Side-chain changes in a minibinder for a putative peptidoglycan binding protein

The target is a putative peptidoglycan binding protein from Actinomycetes, possibly a single domain of it.

Target sequence: MSLLSGYEPARSCTGSPTTGARALMSWYLGAYAGRGGRNLGIYNCRSVAGTSTTSLHGEGRADDLGVPVGASWAQGLADQLRLNSAELGVQCVIYNRRIWSGAHAAAGWRPYTGANPHVDHLHVELSWNSARGLTPERVQQVLGGQPAPPSTPPTTPPPSAPPGHPTIRRGAKGDPVRELQRILNAWYPTLPQLAVDGDFGPATEARVKHMQERAGLTVDGIVGPKTWARLLGG

Starting binder sequence: NAELENDIHVTIMEIEELEDPIFDPEAVIRKKKKQLKKAKKKGDGDQVQELEETIRLVKRINRNFKRRMERLEKKLKKLLKKR

In silico complex, binder last:
């Protein structure tokens, strides 16, 4: 029986996690904590300027299922949630720059272009029926007898670098490196300041990785188009 | 309409992500302007040049954030009118 009835947006903050969101989190930690899964939160009340509405976290109906960046199993879990969405009452999943929702089911996974690319967690939203009634036993019943699908590597090429901002990495020299160093110093004024010397050395690489981790990007120390765009506010 | 409600929710989430205070360009500009005043008083031409370039860069970043926020707020307004 489907636990979905379209898309149920958040209306107002409710004060606590729902029983169903806790059930999904409990199941997730039992299944994935040994593989680096973590609880990154359920309830969070934030208002957006000009609205009285909040995210589904404000109703305790959204789970942030923490995953190690690059975990080979995380896309498989995201697909299990999508494929069993009616049985679990999952109305939306965001992971790794992509969004799926039951409201747009025919489109499948679509690009998610928000400032948080969701590379370190799955954002999973429950319908009210599921938020009120889902149990860990039901999650196990639906998902626990199914192997995780294999991860498929992304086939979409990265965006082209902006003009004047080439892909740079350890060993690069010159003006693009100076610009990077100035930006990183501006982003992190309380950390030790990089020498703005145009030499992409170990200190610059470490600061790029720090920025990438905090921004939810691939932590590779390489400043490609995605890292440049994030640094430049784009 | 379920598509409309999902689109409103996603737009709200995108706005929340930009409002997250991971980076505050205006605070950086204020701090760098104080440092620039000190560097000018000391006659440190290299430091003055560095700070001026940094301030110009952070101002450009701030305009990009504001432009993206304006697009999202306009999109949200359009979506809410359809509700």
């Amino acid at each position: 029986m489907s636990l979905l009835s379209g898309y149920e947006p958040a209306r107002s903050c409710t004060g606590s996690p729902t029983t169903g969101a806790r059930a999904l989190m409990s199941w997730y930690l039992g299944a994935y904590a040994g593989r680096g899964g973590r609880n990154l939160g359920i309830y969070n009340c934030r208002s957006v300027a000009g609205t009285s509405t909040t995210s589904l976290h404000g109703e305790g109906r959204a789970d942030d299922l923490g995953v190690p960046v690059g975990a080979s199993w995380a896309q498989g879990l995201a697909d299990q949630l999508r494929l069993n969405s009616a049985e679990l009452g999952v109305q939306c999943v965001i992971y790794n720059r992509r969004i799926w929702s039951g409201a747009h089911a025919a489109a499948g996974w679509r690009p998610y272009t928000g400032a948080n690319p969701h590379v370190d967690h799955l954002h999973v939203e429950l319908s009210w029926n599921s938020a009120r009634g889902l149990t860990p036993e039901r999650v196990q019943q639906v998902l626990g007898g199914q192997p995780a699908p294999p991860s498929t590597p992304p086939t979409t090429p990265p965006p082209s670098a902006p003009p004047g901002h080439p892909t740079i990495r350890r060993g690069a020299k010159g003006d693009p490196v100076r610009e990077l160093q100035r930006i990183l110093n501006a982003w992190y004024p309380t950390l030790p300041q990089l020498a703005v010397d145009g030499d992409f050395g170990p200190a610059t690489e470490a600061r790029v990785k720090h920025m990438q981790e905090r921004a939810g990007l691939t932590v590779d120390g390489i400043v490609g188009p995605k890292t440049w765009a994030r640094l430049l506010g784009g | 309409n379920a598509e409309l409600e999902n689109d409103i929710h996603v737009t709200i989430m995108e706005i929340e992500e930009l409002e997250d205070p991971i980076f505050d360009p205006e605070a950086v500009i204020r701090k760098k302007k104080k440092q620039l005043k000190k560097a000018k008083k000391k006659g440190d031409g290299d430091q003055v040049q560095e700070l001026e370039e940094t301030i110009r860069l952070v101002k450009r970043i701030n305009r990009n954030f504001k432009r993206r926020m304006e697009r999202l707020e306009k999109k949200l307004k359009k979506l809410l009118k359809k509700r």

Every structure here is predicted, and the effect of each substitution is inferred from how a model rates the interface, so nothing has been measured.

We begin in the binder's first helix with P25F, and this variant ranks better than the starting design. The proline has no lasting contact with the target, whereas the phenylalanine lies against the target's W187. Tryptophan offers a broad, flat surface that suits another aromatic ring, and that pairing is a plausible source of the gain. The surroundings shift too: the binder's F23 gives up its own contact with W187, L18 reaches the target's A115, and E19 forms a salt bridge with the target's R46. We keep P25F, and this becomes the template, the design on which we build and against which we compare.

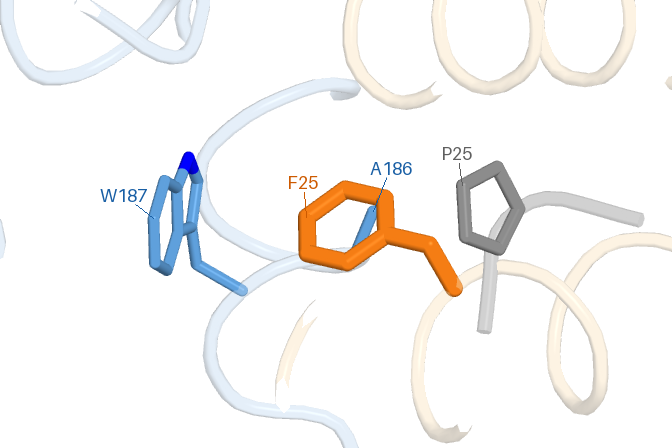
P25F beside the target's A186 and W187, with the old side chain in gray, the new one in orange and target residues in blue. Here and below, any dashes link polar atoms that lie close in one sampled model; the discussion ignores those that don't recur across predictions.

In the same helix, E16L leaves the ranking about where it was. The glutamate makes a salt bridge with the target's R46 and a hydrogen bond to the target's T54. Leucine can do neither, but it rests against target residues R46, S47 and V48, and its backbone hydrogen-bonds to R46. Nonpolar contact seems to make up for the lost polar pairing. The template stays as it is.

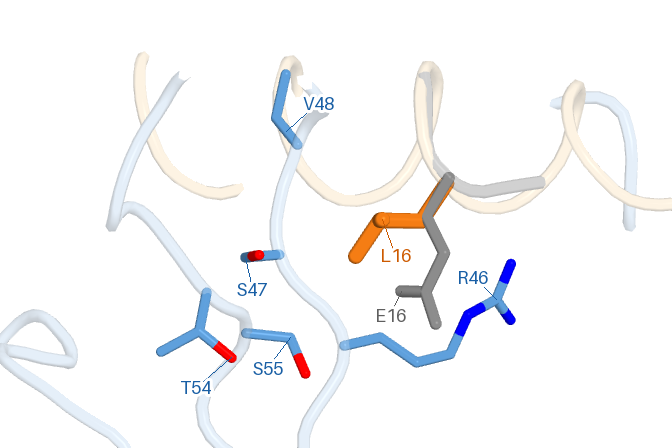
E16L with target residues R46, S47, V48, T54 and S55.

Now we make the same exchange one position along, E17L, and the modelled interaction gets far weaker. The binder's E17 hydrogen-bonds to the target's Y112 and to the backbone of A115 and N116, all in one loop. A carboxylate is well suited to accepting hydrogen bonds from a tyrosine hydroxyl and backbone amides. Leucine merely touches N116, which probably leaves those groups without a partner. The binder's E19 also loses its salt bridge to the target's R46. We retain the glutamate.

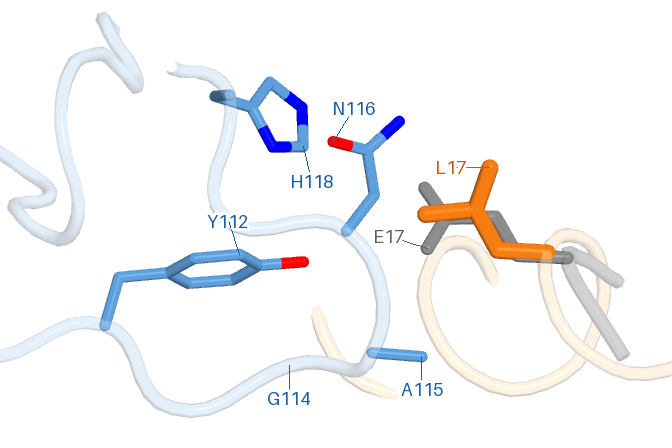
E17L with target residues Y112, G114, A115, N116 and H118.

Over on the binder's second helix, T54D ranks about level with the template. The threonine only grazes the target's R182, and the aspartate turns that into a salt bridge. Meanwhile the binder's H9 trades its hydrogen bonds to the target's Y7 and E125 for contacts with P9 and A10. Why does an added salt bridge bring no gain? Perhaps because R182 already has acidic partners in the binder's E50 and E53. The substitution is not carried forward.

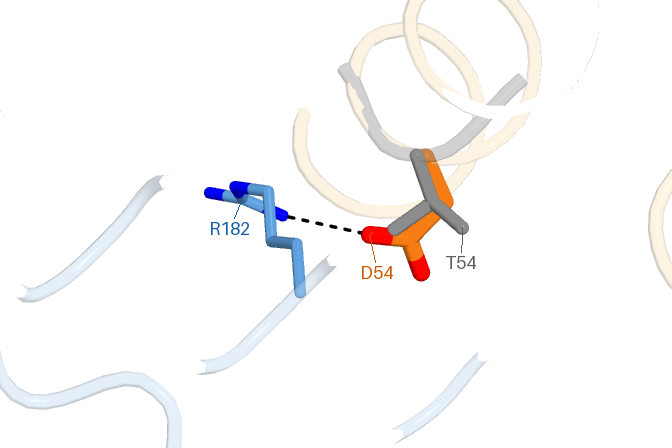
T54D with the target's R182.

With T54I at the same position, the modelled interaction is essentially unchanged. Isoleucine is branched like threonine but larger and wholly nonpolar, and it makes fuller contact with the target's R182. An arginine does have a hydrocarbon stretch to lean on, yet this added contact earns nothing we can see. The template keeps T54.

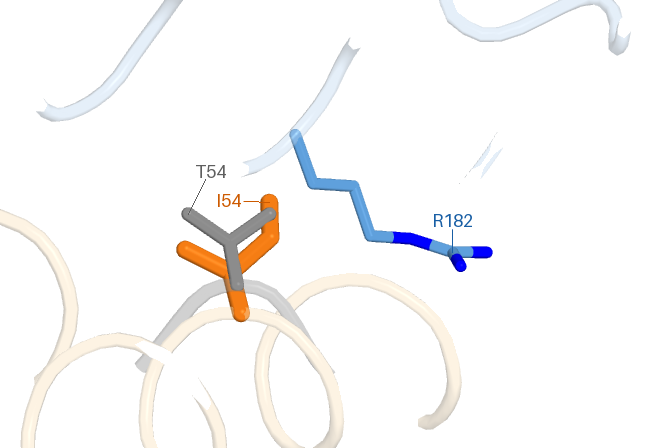
T54I with the target's R182.

Near the start of the first helix, E5D makes no real difference to the ranking. Glutamate and aspartate both sit against the target's P9, so shortening the side chain by a carbon preserves the charge and the contact. The extra reach appears to be unnecessary here, and with nothing gained we stay with E5.

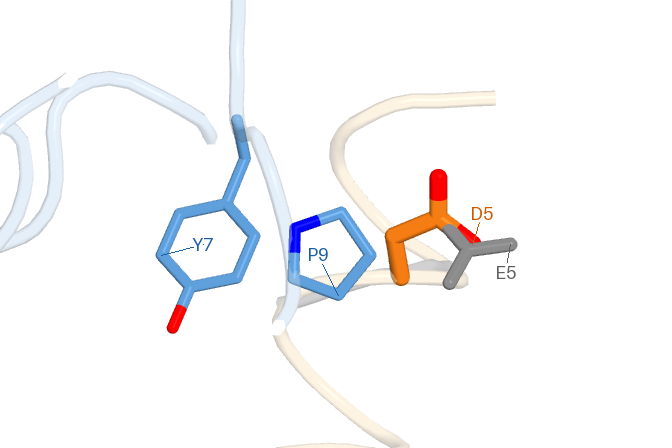
E5D with target residues Y7 and P9.

We return to position 17 for E17D, which ranks about the same as the template. Though shorter, the aspartate still hydrogen-bonds to the target's Y112 and to the backbone of A115 and N116, and it nestles against G114, A115 and N116. Set this beside the leucine: the two acids perform alike, while the nonpolar residue falls far behind. That suggests the hydrogen-bonding carboxylate matters more than its exact reach. E17 remains in the template.

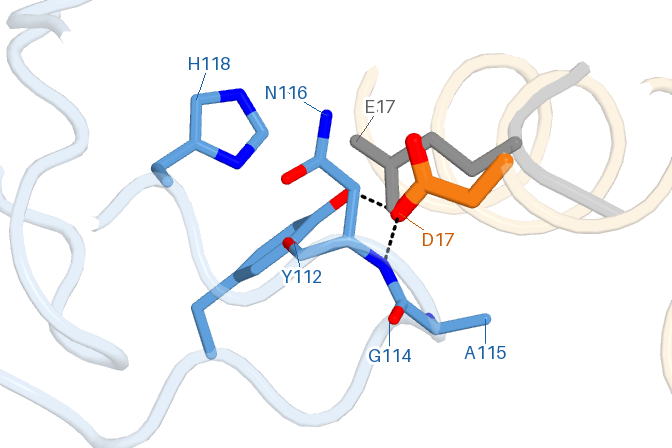
E17D with target residues Y112, G114, A115, N116 and H118.

In the second helix, N64H gives a weaker modelled interaction. The asparagine hydrogen-bonds to the backbone of the target's L232, close to the end of that chain. Histidine bonds to the backbone of G233 instead and rests against it, and the binder's R68 loses its hydrogen bond to the target's G234. The binder's R83 also comes near the target's R11, a pairing of like charges. The bulkier ring may disturb the fit along the target's tail, so we keep the asparagine.

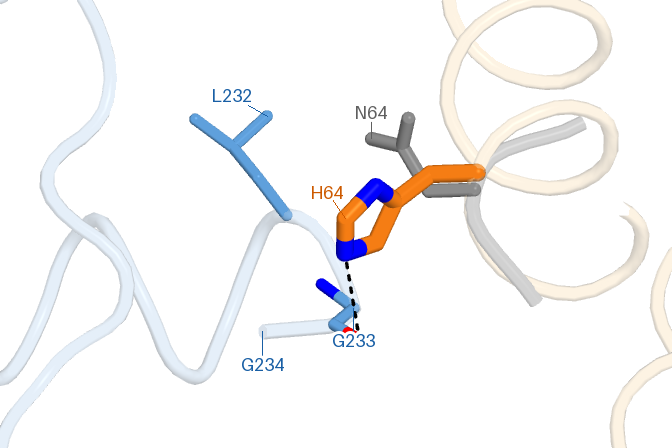
N64H with target residues L232, G233 and G234.

Also in the second helix, V58W ranks neither better nor worse to any clear degree. The valine hardly reaches the target's A186. Tryptophan lies against both A186 and R182 and donates a hydrogen bond to the R182 backbone. At the same time, the binder's E50 and E53 lose their close packing against R182, so the large ring may be trading existing contacts for new ones. The template is unchanged.

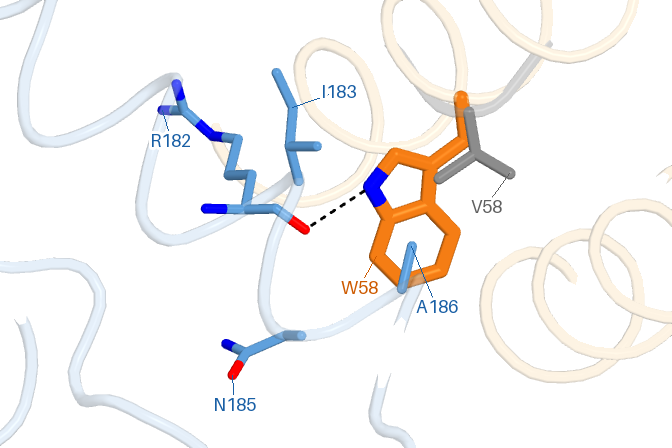
V58W with target residues R182, I183, N185 and A186.

Back in the first helix, we try P21F, and the modelled interaction gets stronger. The proline makes no consistent contact, while the phenylalanine touches both the target's A115 and its W187. These residues are far apart in sequence, so the ring links the loop held by the binder's E17 to the helix met by F25. Filling that space with a large nonpolar group is a likely reason for the gain, though removing a proline may also affect the backbone. Elsewhere, the binder's V10 settles against the target's I99 and Y112, and H9 loses its hydrogen bond to the target's Y7. The template now carries both P21F and P25F.

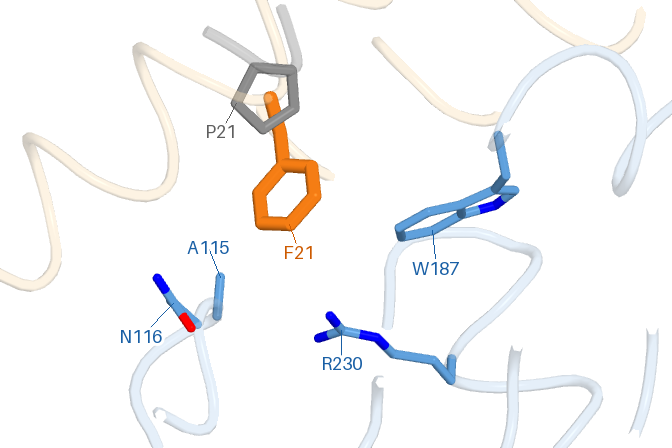
P21F with target residues A115, N116, W187 and R230.

On this new template, E16F produces no appreciable change in rank. Here the glutamate lies against the target's R46 and V48, with a backbone hydrogen bond to R46. Phenylalanine keeps both neighbours and adds S47, but lacks that bond. With leucine also tolerated earlier, position 16 seems to accept quite different side chains, and an aromatic ring brings no advantage of its own. We leave the glutamate in place.

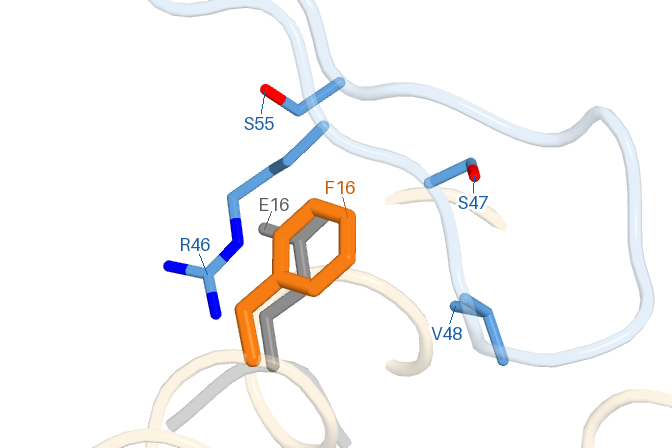
E16F with target residues R46, S47, V48 and S55.

The modelled interaction holds roughly steady with R60L, in the second helix. The arginine forms a salt bridge with the target's E179, and the leucine finds no regular partner on the target at all. So a whole ion pair disappears at no evident cost. Salt bridges exposed to water often contribute little, which may be the case here. R60 stays, since its replacement offers no benefit.

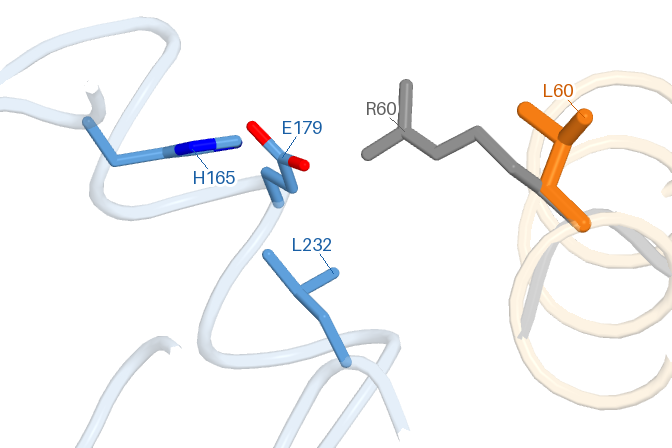
R60L with target residues H165, E179 and L232.

Earlier in that helix, E50Q ranks worse than the template. The glutamate sits against the target's R182 and V196 and forms a salt bridge with R182. Glutamine has nearly the same shape but no charge, and it only brushes those residues. Because the size changes so little, we can reasonably infer that the negative charge holds this side chain against the arginine. We keep E50.

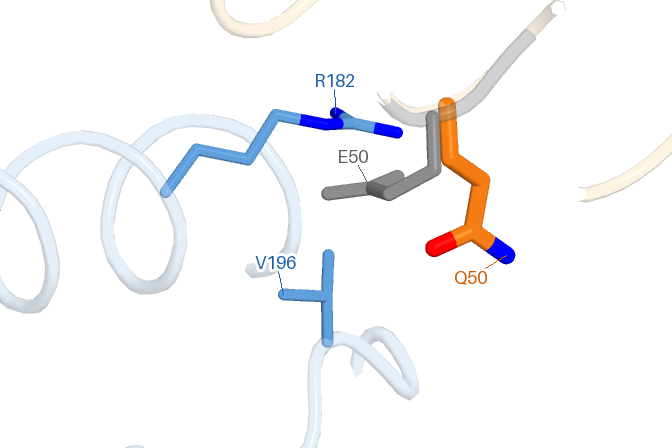
E50Q with target residues R182 and V196.

Next we revisit the first helix with F25L, and the modelled interaction weakens. The phenylalanine rests on the target's W187, whereas the leucine loses that contact and just skims A186. The binder's V10 also slips away from the target's I99 and Y112. Leucine is hydrophobic, so that property alone appears insufficient. Taken with the original proline, the result suggests that position 25 needs the reach or the flat face of a ring. F25 is retained.

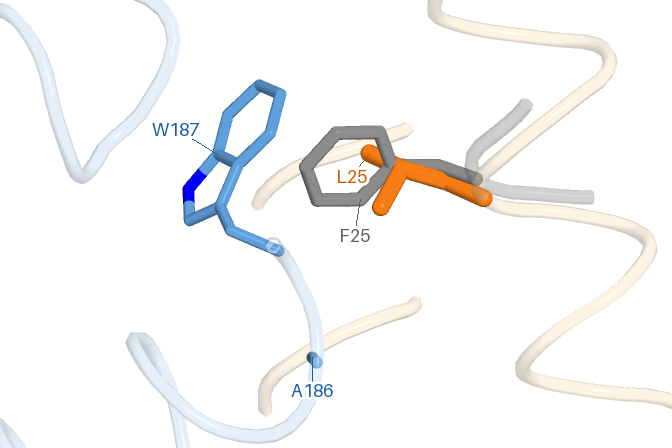
F25L with target residues A186 and W187.

Reversing a charge in the second helix, E50K also ranks below the template. The glutamate's salt bridge to the target's R182 and its contact with V196 are gone, and the lysine makes only glancing contact with R182, whose positive charge it shares. The binder's E53 loses its packing against that arginine as well. Both the neutral and the positive replacement do worse, which points to the missing acid as the common cause. The template holds on to E50.

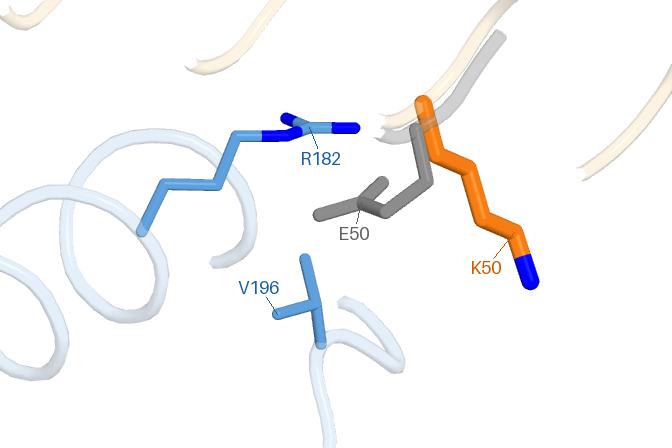
E50K with target residues R182 and V196.

One helical turn along, E53L leaves the modelled interaction much as it was. This glutamate also makes a salt bridge with the target's R182. Leucine gives up the charge pairing but stays against the arginine's side chain. So the two acids around R182 do not look equivalent: E53 can be replaced while E50 is present, but E53 does not make up for losing E50. We do not adopt the substitution.

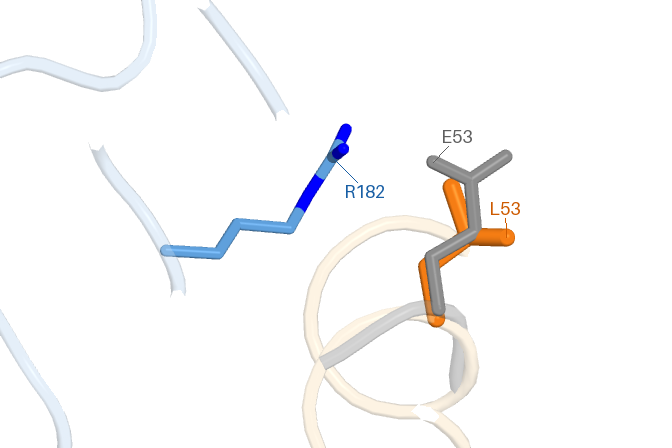
E53L with the target's R182.

At the neighbouring position, T54S ranks worse. Threonine and serine alike make only marginal contact with the target's R182, so the local contacts do not explain the drop, particularly as aspartate and isoleucine are both tolerated here. Farther away, the binder's V10 loses contact with the target's Y112, and R68 no longer packs against the target's G234, though we cannot tell whether these shifts are responsible. The threonine stays.

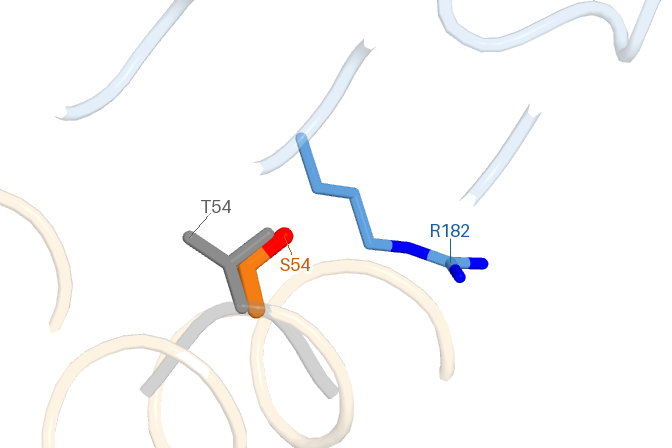
T54S with the target's R182.

The best design overall is therefore the template with P21F and P25F. It ranks far better than the starting design, and its interface is predicted with confidence.

Final binder sequence: NAELENDIHVTIMEIEELEDFIFDFEAVIRKKKKQLKKAKKKGDGDQVQELEETIRLVKRINRNFKRRMERLEKKLKKLLKKR

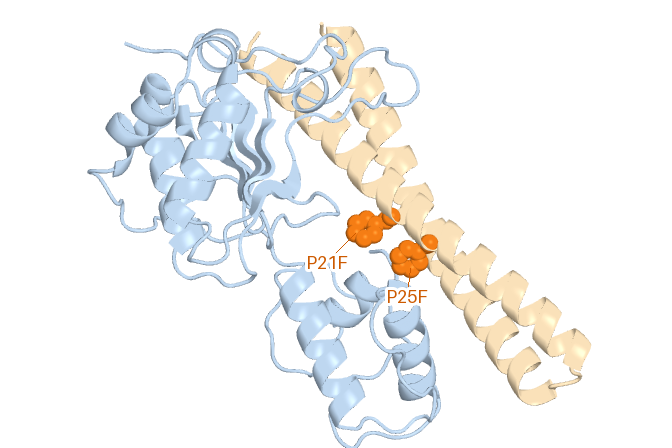
The final complex, with the target in pale blue, the binder in pale orange and the side chains that differ from the start as orange spheres.

So what does this target want from a binder? The predictions favor aromatic rings around its W187, supplied by binder positions 21 and 25, with the ring at 21 also reaching the target's A115. They favor a carboxylate at binder position 17, glutamate or aspartate, to hydrogen-bond with the target's Y112 and the backbone of A115 and N116. In the second helix they favor glutamate at 50, facing the target's R182, and asparagine over histidine at 64, beside the backbone of the target's tail.

Other modelled contacts remain untested by substitution. These include the binder's N6 and D7 at the target's H104, M13 against its I94 and H123, and L57 and I61 against its I183. Binder positions 5, 16, 53, 58 and 60 tolerate the replacements tried, without any predicted gain.

The predictions argue most strongly against leucine at 17, and also against leucine at 25, a neutral or positive residue at 50, and serine at 54. Adding a salt bridge or more bulk beside the target's R182 brings no predicted benefit. The gains come where large aromatic side chains replace prolines that had no regular contact with the target, while the acids at 17 and 50 stay in place.